# Replacing side chains in a nanobody against a Vibrio OmpR/PhoB-type domain

Target sequence: MPINIEFHAGSLALVIEKRHKKKTEPFSLTLTRSEFLVLKELASNCGKHLSKEHLFRIGWPDSYVGSNSLPMTIMSLRKKLHLVGDFWEISTIQRHGYSLNVAMYYRQTKIKVTF

Starting nanobody sequence: QVQLQESGGGLVQPGSSLRLSCAASGFTFKDYAMHWVRQAPGKGPEWVSIISGLVELPNYATSVKGRFSISRDNPSKTLYLQMNSLRPEDSAVYYCARRGIGPGPSNNPLRRIDYRGQGTQVTVSS

Predicted structure:
């Protein structure tokens, strides 16, 4: 069953819906601004290793933040992704950064992402 | 305390159907993805199916796709597996299992299972 995932910048939301012959209600997950920006960058580069330095610049473009901001944002994203279905997993690439991948259970699922 | 109790197994002929149930308690059922896993005698455990919590997105191992259907009823905290067109190779103990929250990639489909039930026996034989 294919799913659609939409990033909505205006509301800082991830909207998820299953395609079905009968109606399905979309599921909306609200994110902080940094969570939205980091997740969007990870999802736009699904499968690629992104450095901590790059993700810091993406998630906090207007400010300096402490070194714990990114790890805390990743932890929060993992919890939120678990709630909506765990179809994306964020991996820590030790001494480098992070990667987002489709969970192995859903690798054959058609996932359409709109940014 | 997390508890998972499977039921609905039995002895059936090839081509038959069975419906397994799993009663869950001790946790917020709707917040967790759930699995069915099976284990035949003398073999390692084999992942069968997953269904995510709030979105209820199902998936299946290739060996059962098109024959098995996973579903859940979040208000009653019950997980189901409808098994159609059963074959002798489907004979196993079937376990209901909860997917844990955790980081890190894995190619092992059984990683991140944090709790499972005692299982229910399914035997498909002439």
């Amino acid at each position: 069953m294919p799913i659609n995932i939409e990033f909505h910048a205006g509301s800082l939301a991830l909207v998820i819906e299953k395609r079905h012959k009968k109606k399905t209600e979309p599921f909306s997950l609200t994110l902080t601004r940094s969570e939205f920006l980091v997740l969007k960058e990870l999802a736009s580069n699904c499968g690629k290793h992104l450095s901590k330095e790059h993700l810091f610049r993406i998630g906090w473009p207007d400010s300096y933040v402490g070194s714990n901001s990114l790890p805390m944002t990743i932890m929060s994203l993992r919890k939120k992704l678990h709630l909506v279905g765990d179809f994306w997993e964020i991996s820590t690439i030790q001494r480098h950064g992070y990667s987002l991948n489709v969970a192995m259970y859903y690798r054959q699922t058609k996932i359409k992402v709109t940014f | 305390q997390v508890q998972l109790q499977e039921s609905g197994g039995g002895l059936v002929q090839p081509g038959s159907s069975l419906r397994l149930s799993c009663a869950a308690s001790g946790f917020t059922f709707k917040d967790y993805a759930m699995h069915w896993v099976r284990q035949a005698p003398g073999k390692g455990p084999e992942w069968v199916s997953i269904i995510s919590g709030l979105v209820e997105l199902p998936n299946y191992a290739t060996s059962v796709k098109g024959r098995f259907s996973i579903s859940r009823d979040n208000p009653s905290k019950t997980l189901y597996l409808q098994m159609n067109s059963l074959r002798p190779e489907d004979s196993a103990v079937y376990y209901c299992a909860r997917r844990g929250i955790g980081p890190g990639p894995s190619n092992n489909p059984l990683r991140r299972i944090d709790y499972r039930g005692q299982g229910t026996q399914v035997t498909v034989s002439s």

The target is an OmpR/PhoB-type domain-containing protein from Vibrio. Its site includes a helical stretch from Arg78 to Val84, strand residues Ile16, Lys18 and Phe27, the acidic Asp86 and Glu89, and a loop bearing Tyr105 and Tyr106. The nanobody meets it with three binding loops, CDR1 to CDR3, and some framework.

Structures and outcomes here are predictions from modelling, not measurements. Each step alters the incumbent, the best design so far, and every replacement is in the binder.

## Step 1: Isoleucine in place of Leu54

Problem: Does moving the branch of this hydrophobic CDR2 side chain matter?

Solution: With isoleucine, computed binding holds level, and the incumbent stays. Leucine rests against target Phe27 and Leu83, whereas isoleucine reaches only Phe27. The Leu83 contact appears dispensable at this position.

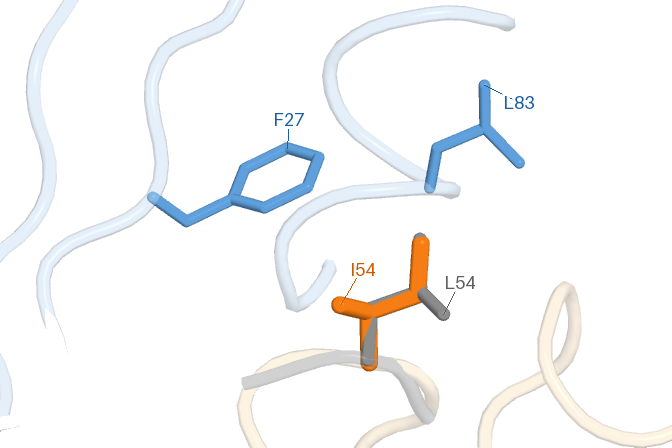
Isoleucine (new, orange) in place of Leu54 (old, gray), with target Phe27 and Leu83 (blue). Each close-up shows one of several predicted models, with close polar atoms joined by dashes; the text goes by what most predictions agree on, which may be fewer bonds.

## Step 2: Glutamate in place of Ile50, methionine in place of Asn59

Problem: What happens when CDR2 gains a charge and gives up an amide?

Solution: Computed binding goes down, so the pair is dropped. Ile50 and Asn59 both lie against target Tyr105 and Tyr106, and Asn59 hydrogen-bonds to the Tyr105 backbone. The variant cannot be placed reliably, leaving its contacts unknown. Burying a charge or losing that bond could each be costly.

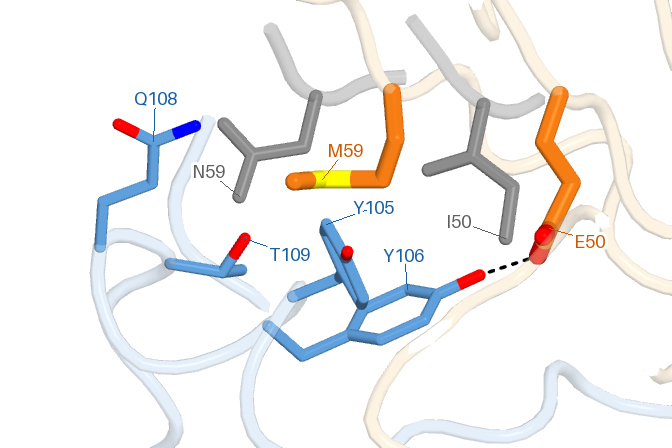
Glutamate in place of Ile50 and methionine in place of Asn59, with target Tyr105, Tyr106, Gln108 and Thr109.

## Step 3: Glutamate in place of Asp31, valine in place of Pro105

Problem: How does a longer acid in CDR1 fare alongside a proline removed from CDR3?

Solution: Computed binding goes up, and both replacements enter the incumbent. Glu31 still touches target Leu83 but here lacks aspartate's backbone hydrogen bond to target His82. Proline sits against target Ser91, while valine only grazes Ser91 and Glu89. Elsewhere, binder Tyr32 gains contact with target His82, and binder Ile101 with target Lys79. The loops may settle better against the helix, though neither replacement can be credited alone.

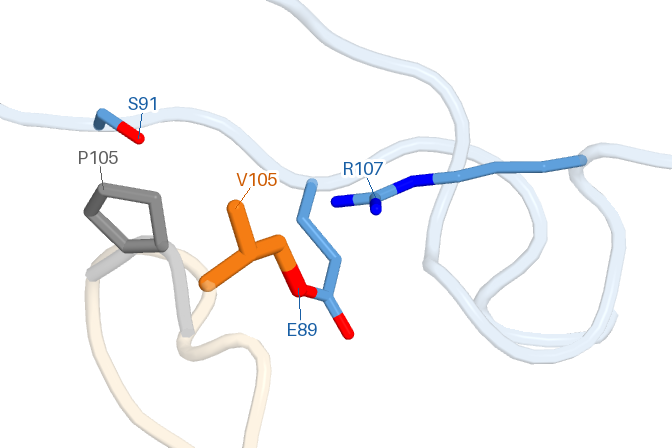
Valine in place of Pro105, with target Glu89, Ser91 and Arg107.

## Step 4: Glycine in place of Pro103

Problem: What follows when a rigid CDR3 residue becomes a flexible one?

Solution: Computed binding hardly moves, and proline stays. Either residue merely brushes target Arg78 and Ile90, so little seems at stake. Binder Glu56 loses its backbone hydrogen bond to target Lys18 without evident cost.

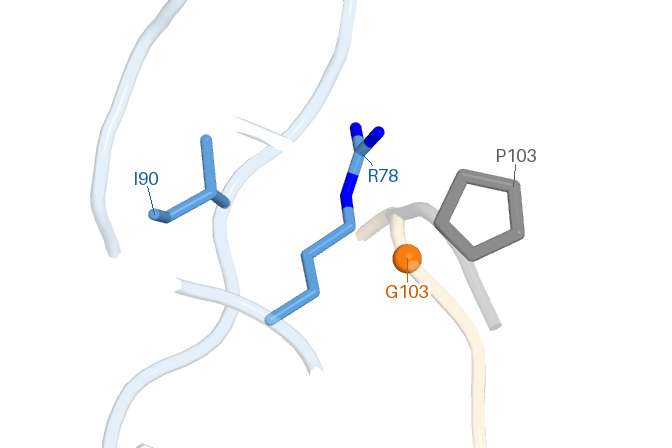
Glycine in place of Pro103, with target Arg78 and Ile90.

## Step 5: Methionine in place of Ile101, arginine in place of Gly102

Problem: What do two longer side chains do for CDR3?

Solution: They leave computed binding about the same and are not kept. Methionine covers target Lys79 and His82 as isoleucine does. Glycine skims target Arg78, while arginine finds no lasting partner. Binder Tyr32 leaves target His82, binder Arg99 loses its hydrogen bond to target Tyr105, and binder Arg112 its salt bridge to target Asp86. The contacts do not explain why these losses are tolerated.

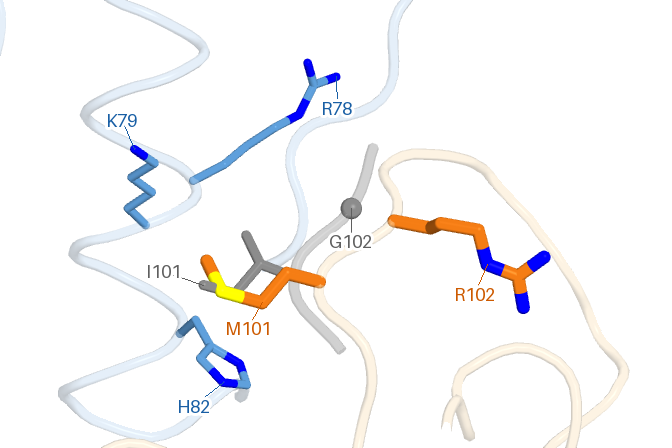
Methionine in place of Ile101 and arginine in place of Gly102, with target Arg78, Lys79 and His82.

## Step 6: Histidine in place of Arg112

Problem: How does a shorter, mostly neutral residue compare at this CDR3 position?

Solution: Computed binding is essentially unchanged, so arginine remains. It forms salt bridges with target Asp86 and Glu89, whereas histidine makes no stable contact. Binder Arg99 also lets go of target Tyr105, and binder Ile101 of target Lys79. Perhaps the bridges barely repay the cost of pulling their charges from water.

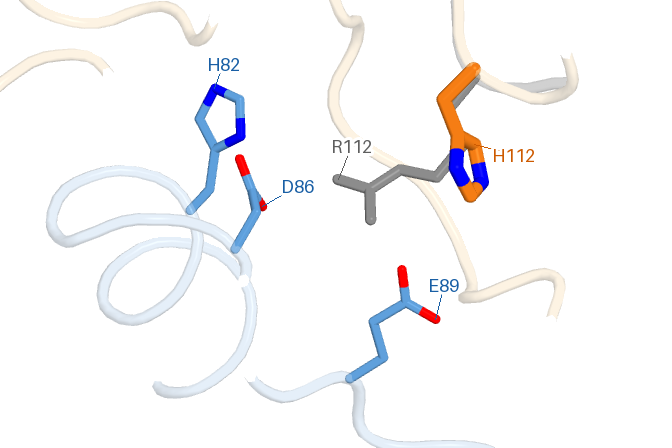
Histidine in place of Arg112, with target His82, Asp86 and Glu89.

## Step 7: Glutamate in place of Tyr32, leucine in place of Ile50

Problem: What if CDR1 trades a ring for an acid while CDR2 swaps isomers?

Solution: Computed binding goes down, and the incumbent stands. Glu32 hydrogen-bonds to target His82, where tyrosine offers packing. Leu50 touches target Tyr105 and Tyr106, where the incumbent's isoleucine touches only Tyr105. Lost aromatic packing may outweigh these gains, but the two effects cannot be separated.

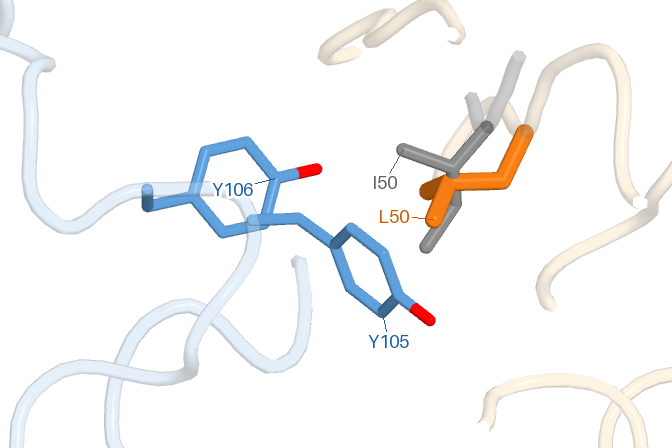
Leucine in place of Ile50, with target Tyr105 and Tyr106.

## Step 8: Isoleucine in place of Gly102, leucine in place of Pro109

Problem: How does CDR3 respond to two branched hydrophobic residues?

Solution: Down goes computed binding, and neither is retained. Ile102 loses glycine's glancing contact with target Arg78. Leu109 preserves proline's contact with target Met104 and backbone hydrogen bond to target Tyr105, and adds packing against that tyrosine. However, binder Asn107 loses its hydrogen bond to target Arg107. Glycine and proline strongly influence backbone shape, so the loop may be disturbed.

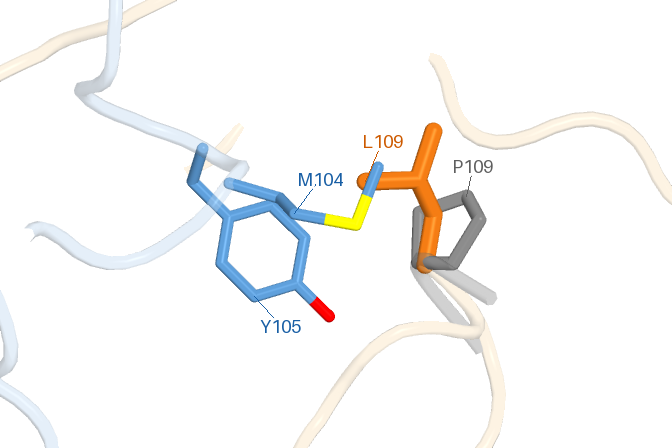
Leucine in place of Pro109, with target Met104 and Tyr105.

## Step 9: Histidine in place of both Arg99 and Val105

Problem: Which way do two histidines in CDR3 move the prediction?

Solution: Computed binding goes up, making this the incumbent. Arg99 lies against target His82, Asp86 and Tyr105, forms salt bridges with Asp86 and Glu89, and hydrogen-bonds to Tyr105. His99 keeps only the packing against Asp86 and Tyr105. Binder His105 grazes target Glu89 but, unlike valine, not Ser91, and binder Arg112 loses its bridge to Asp86. These losses neither explain the gain nor reveal which histidine matters.

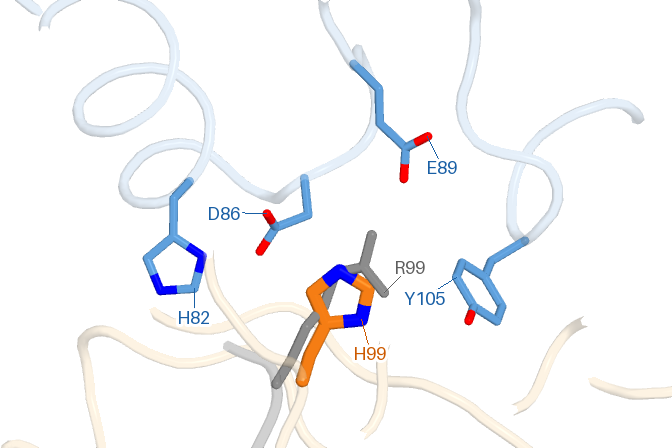
Histidine in place of Arg99, with target His82, Asp86, Glu89 and Tyr105.

## Step 10: Aspartate in place of Leu54, tyrosine in place of Arg112

Problem: What comes of an acid in CDR2 together with an aromatic ring in CDR3?

Solution: The pair sends computed binding down and is set aside. Asp54 forms a salt bridge with target Lys18, keeping leucine's contact with Phe27 but not Leu83. Tyr112 leans on target Tyr105 instead of bridging to Glu89. Since position 112 tolerates histidine in step 6, a charge beside hydrophobic Phe27 is a plausible cause, though unproven.

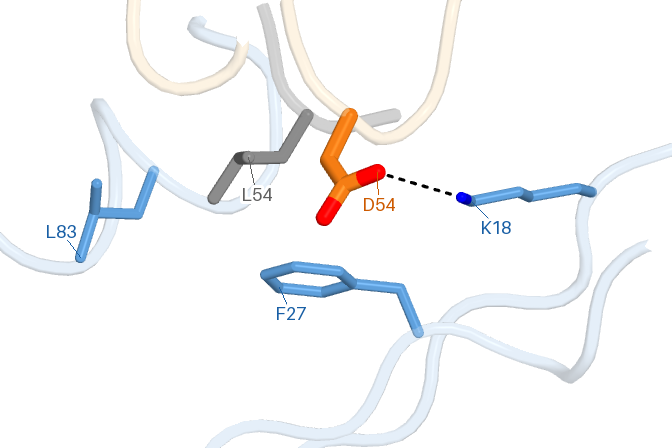
Aspartate in place of Leu54, with target Lys18, Phe27 and Leu83.

## Step 11: Glycine in place of Ser52

Problem: What is the effect of removing a small polar side chain from CDR2?

Solution: With glycine, computed binding goes up, and the replacement is carried forward. Serine sits against target Gly85, while glycine just brushes target Tyr106. Binder Val55 gains contact with target Ile16 and loses its backbone hydrogen bond to Lys18. Extra room or flexibility may let the loop settle onto the hydrophobic surface.

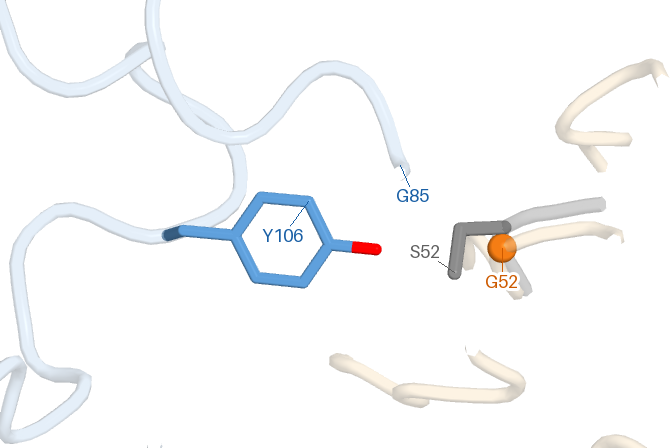
Glycine in place of Ser52, with target Gly85 and Tyr106.

## Step 12: Asparagine in place of Gly100

Problem: What is the effect of adding a polar side chain to CDR3?

Solution: Computed binding goes down, so glycine stays. It lightly touches target His82, while asparagine holds no contact. Binder Arg112 gains packing against target Tyr105, but binder Ile101 leaves target Lys79, and backbone hydrogen bonds vanish from binder Gly104 to target Ile90 and binder His105 to target Glu89. Glycine probably permits the loop shape these contacts need.

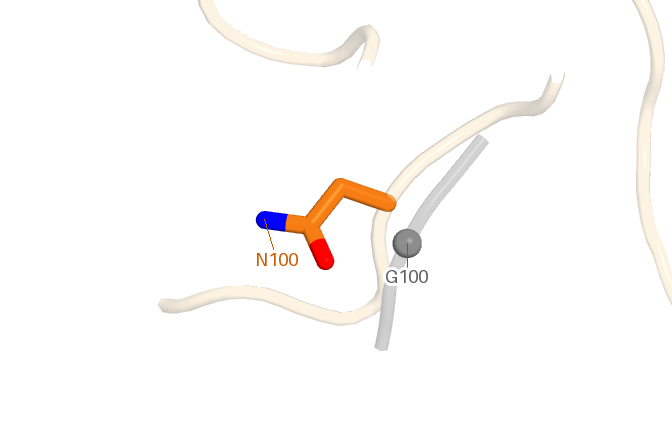
Asparagine in place of Gly100, with no target residue near enough to draw.

## Step 13: Lysine in place of Arg112

Problem: Does the kind of positive side chain matter here in CDR3?

Solution: Computed binding stays level, and the incumbent keeps arginine. Lysine exchanges the salt bridge to target Glu89 for packing against Glu89 and Tyr105. Binder His105 now hydrogen-bonds to Glu89 by its side chain instead of its backbone, which bonds to target Ser91, and it also touches target Asn101. These shifts may cancel out.

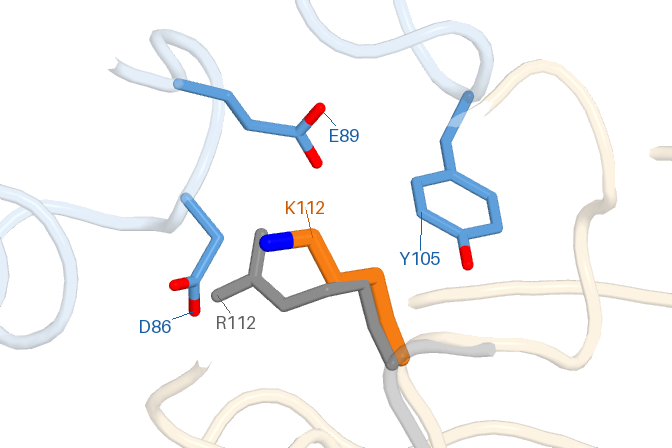
Lysine in place of Arg112, with target Asp86, Glu89 and Tyr105.

## Step 14: Isoleucine in place of Val55

Problem: What does one more carbon do at this CDR2 position?

Solution: It makes little difference to computed binding, and valine remains. Both residues nestle against target Ile16, Phe27 and Val84, and isoleucine also reaches Lys18. Binder Gly104 gains a backbone hydrogen bond to target Ser91 as binder His105 loses one to target Glu89. Valine seems large enough already.

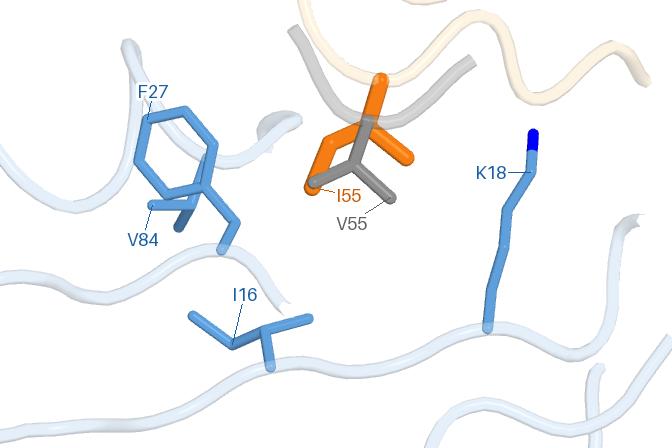
Isoleucine in place of Val55, with target Ile16, Lys18, Phe27 and Val84.

## Step 15: Threonine in place of Tyr32, isoleucine in place of Leu54

Problem: How does a smaller CDR1 residue combine with a rebranched one in CDR2?

Solution: Computed binding goes down, and both are discarded. Threonine gives up tyrosine's contact with target His82, while Ile54 retains leucine's with Phe27 and Leu83. Binder Glu31 and His105 lose backbone hydrogen bonds and binder Val55 leaves Phe27, although binder Arg112 gains target Tyr105. Isoleucine alone is neutral in step 1, which points to threonine, though the incumbent has since changed.

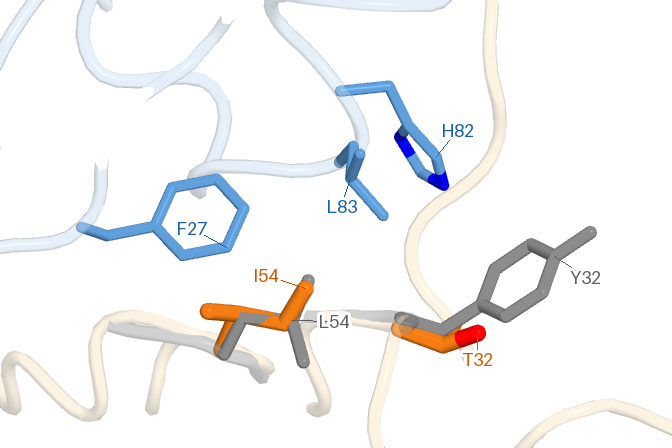
Threonine in place of Tyr32 and isoleucine in place of Leu54, with target Phe27, His82 and Leu83.

## The resulting design

The best design is the incumbent from step 11: QVQLQESGGGLVQPGSSLRLSCAASGFTFKEYAMHWVRQAPGKGPEWVSIIGGLVELPNYATSVKGRFSISRDNPSKTLYLQMNSLRPEDSAVYYCARHGIGPGHSNNPLRRIDYRGQGTQVTVSS

It carries glutamate in place of Asp31, glycine in place of Ser52, and histidine in place of both Arg99 and Pro105. Computed binding is far above that of the start, with moderate confidence in the modelled interface.

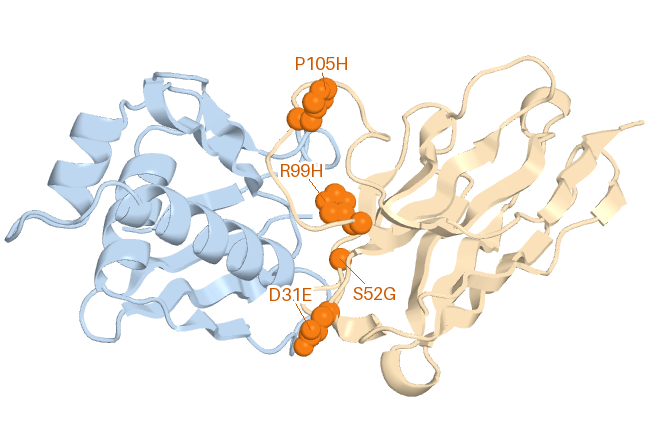
The final complex, with the target pale blue, the binder pale orange and side chains that differ from the start as orange spheres.

## What this target wants

The predictions favor aromatic and hydrophobic packing around target Tyr105 and Tyr106, supplied by binder His35, Trp47, Ile50 and Leu57, with hydrogen bonds from binder Asn59 and the Pro109 backbone. They favor aliphatic side chains at binder positions 54 and 55 against target Phe27 and its neighbors. Along the target helix, the preferred binder offers Glu31, an aromatic ring at 32 and a hydrophobic residue at 101.

Glycine is favored at binder positions 52 and 100, probably for loop fit, and histidines at 99 and 105 are favored as a pair. Binder position 112 tolerates arginine, lysine or histidine, so salt bridges to the target's acids appear optional.

The predictions argue against asparagine at binder position 100. Less firmly, because the evidence comes from paired replacements, they disfavor acids at 50 or 54, removing the ring at 32, and putting branched hydrophobic residues at both 102 and 109.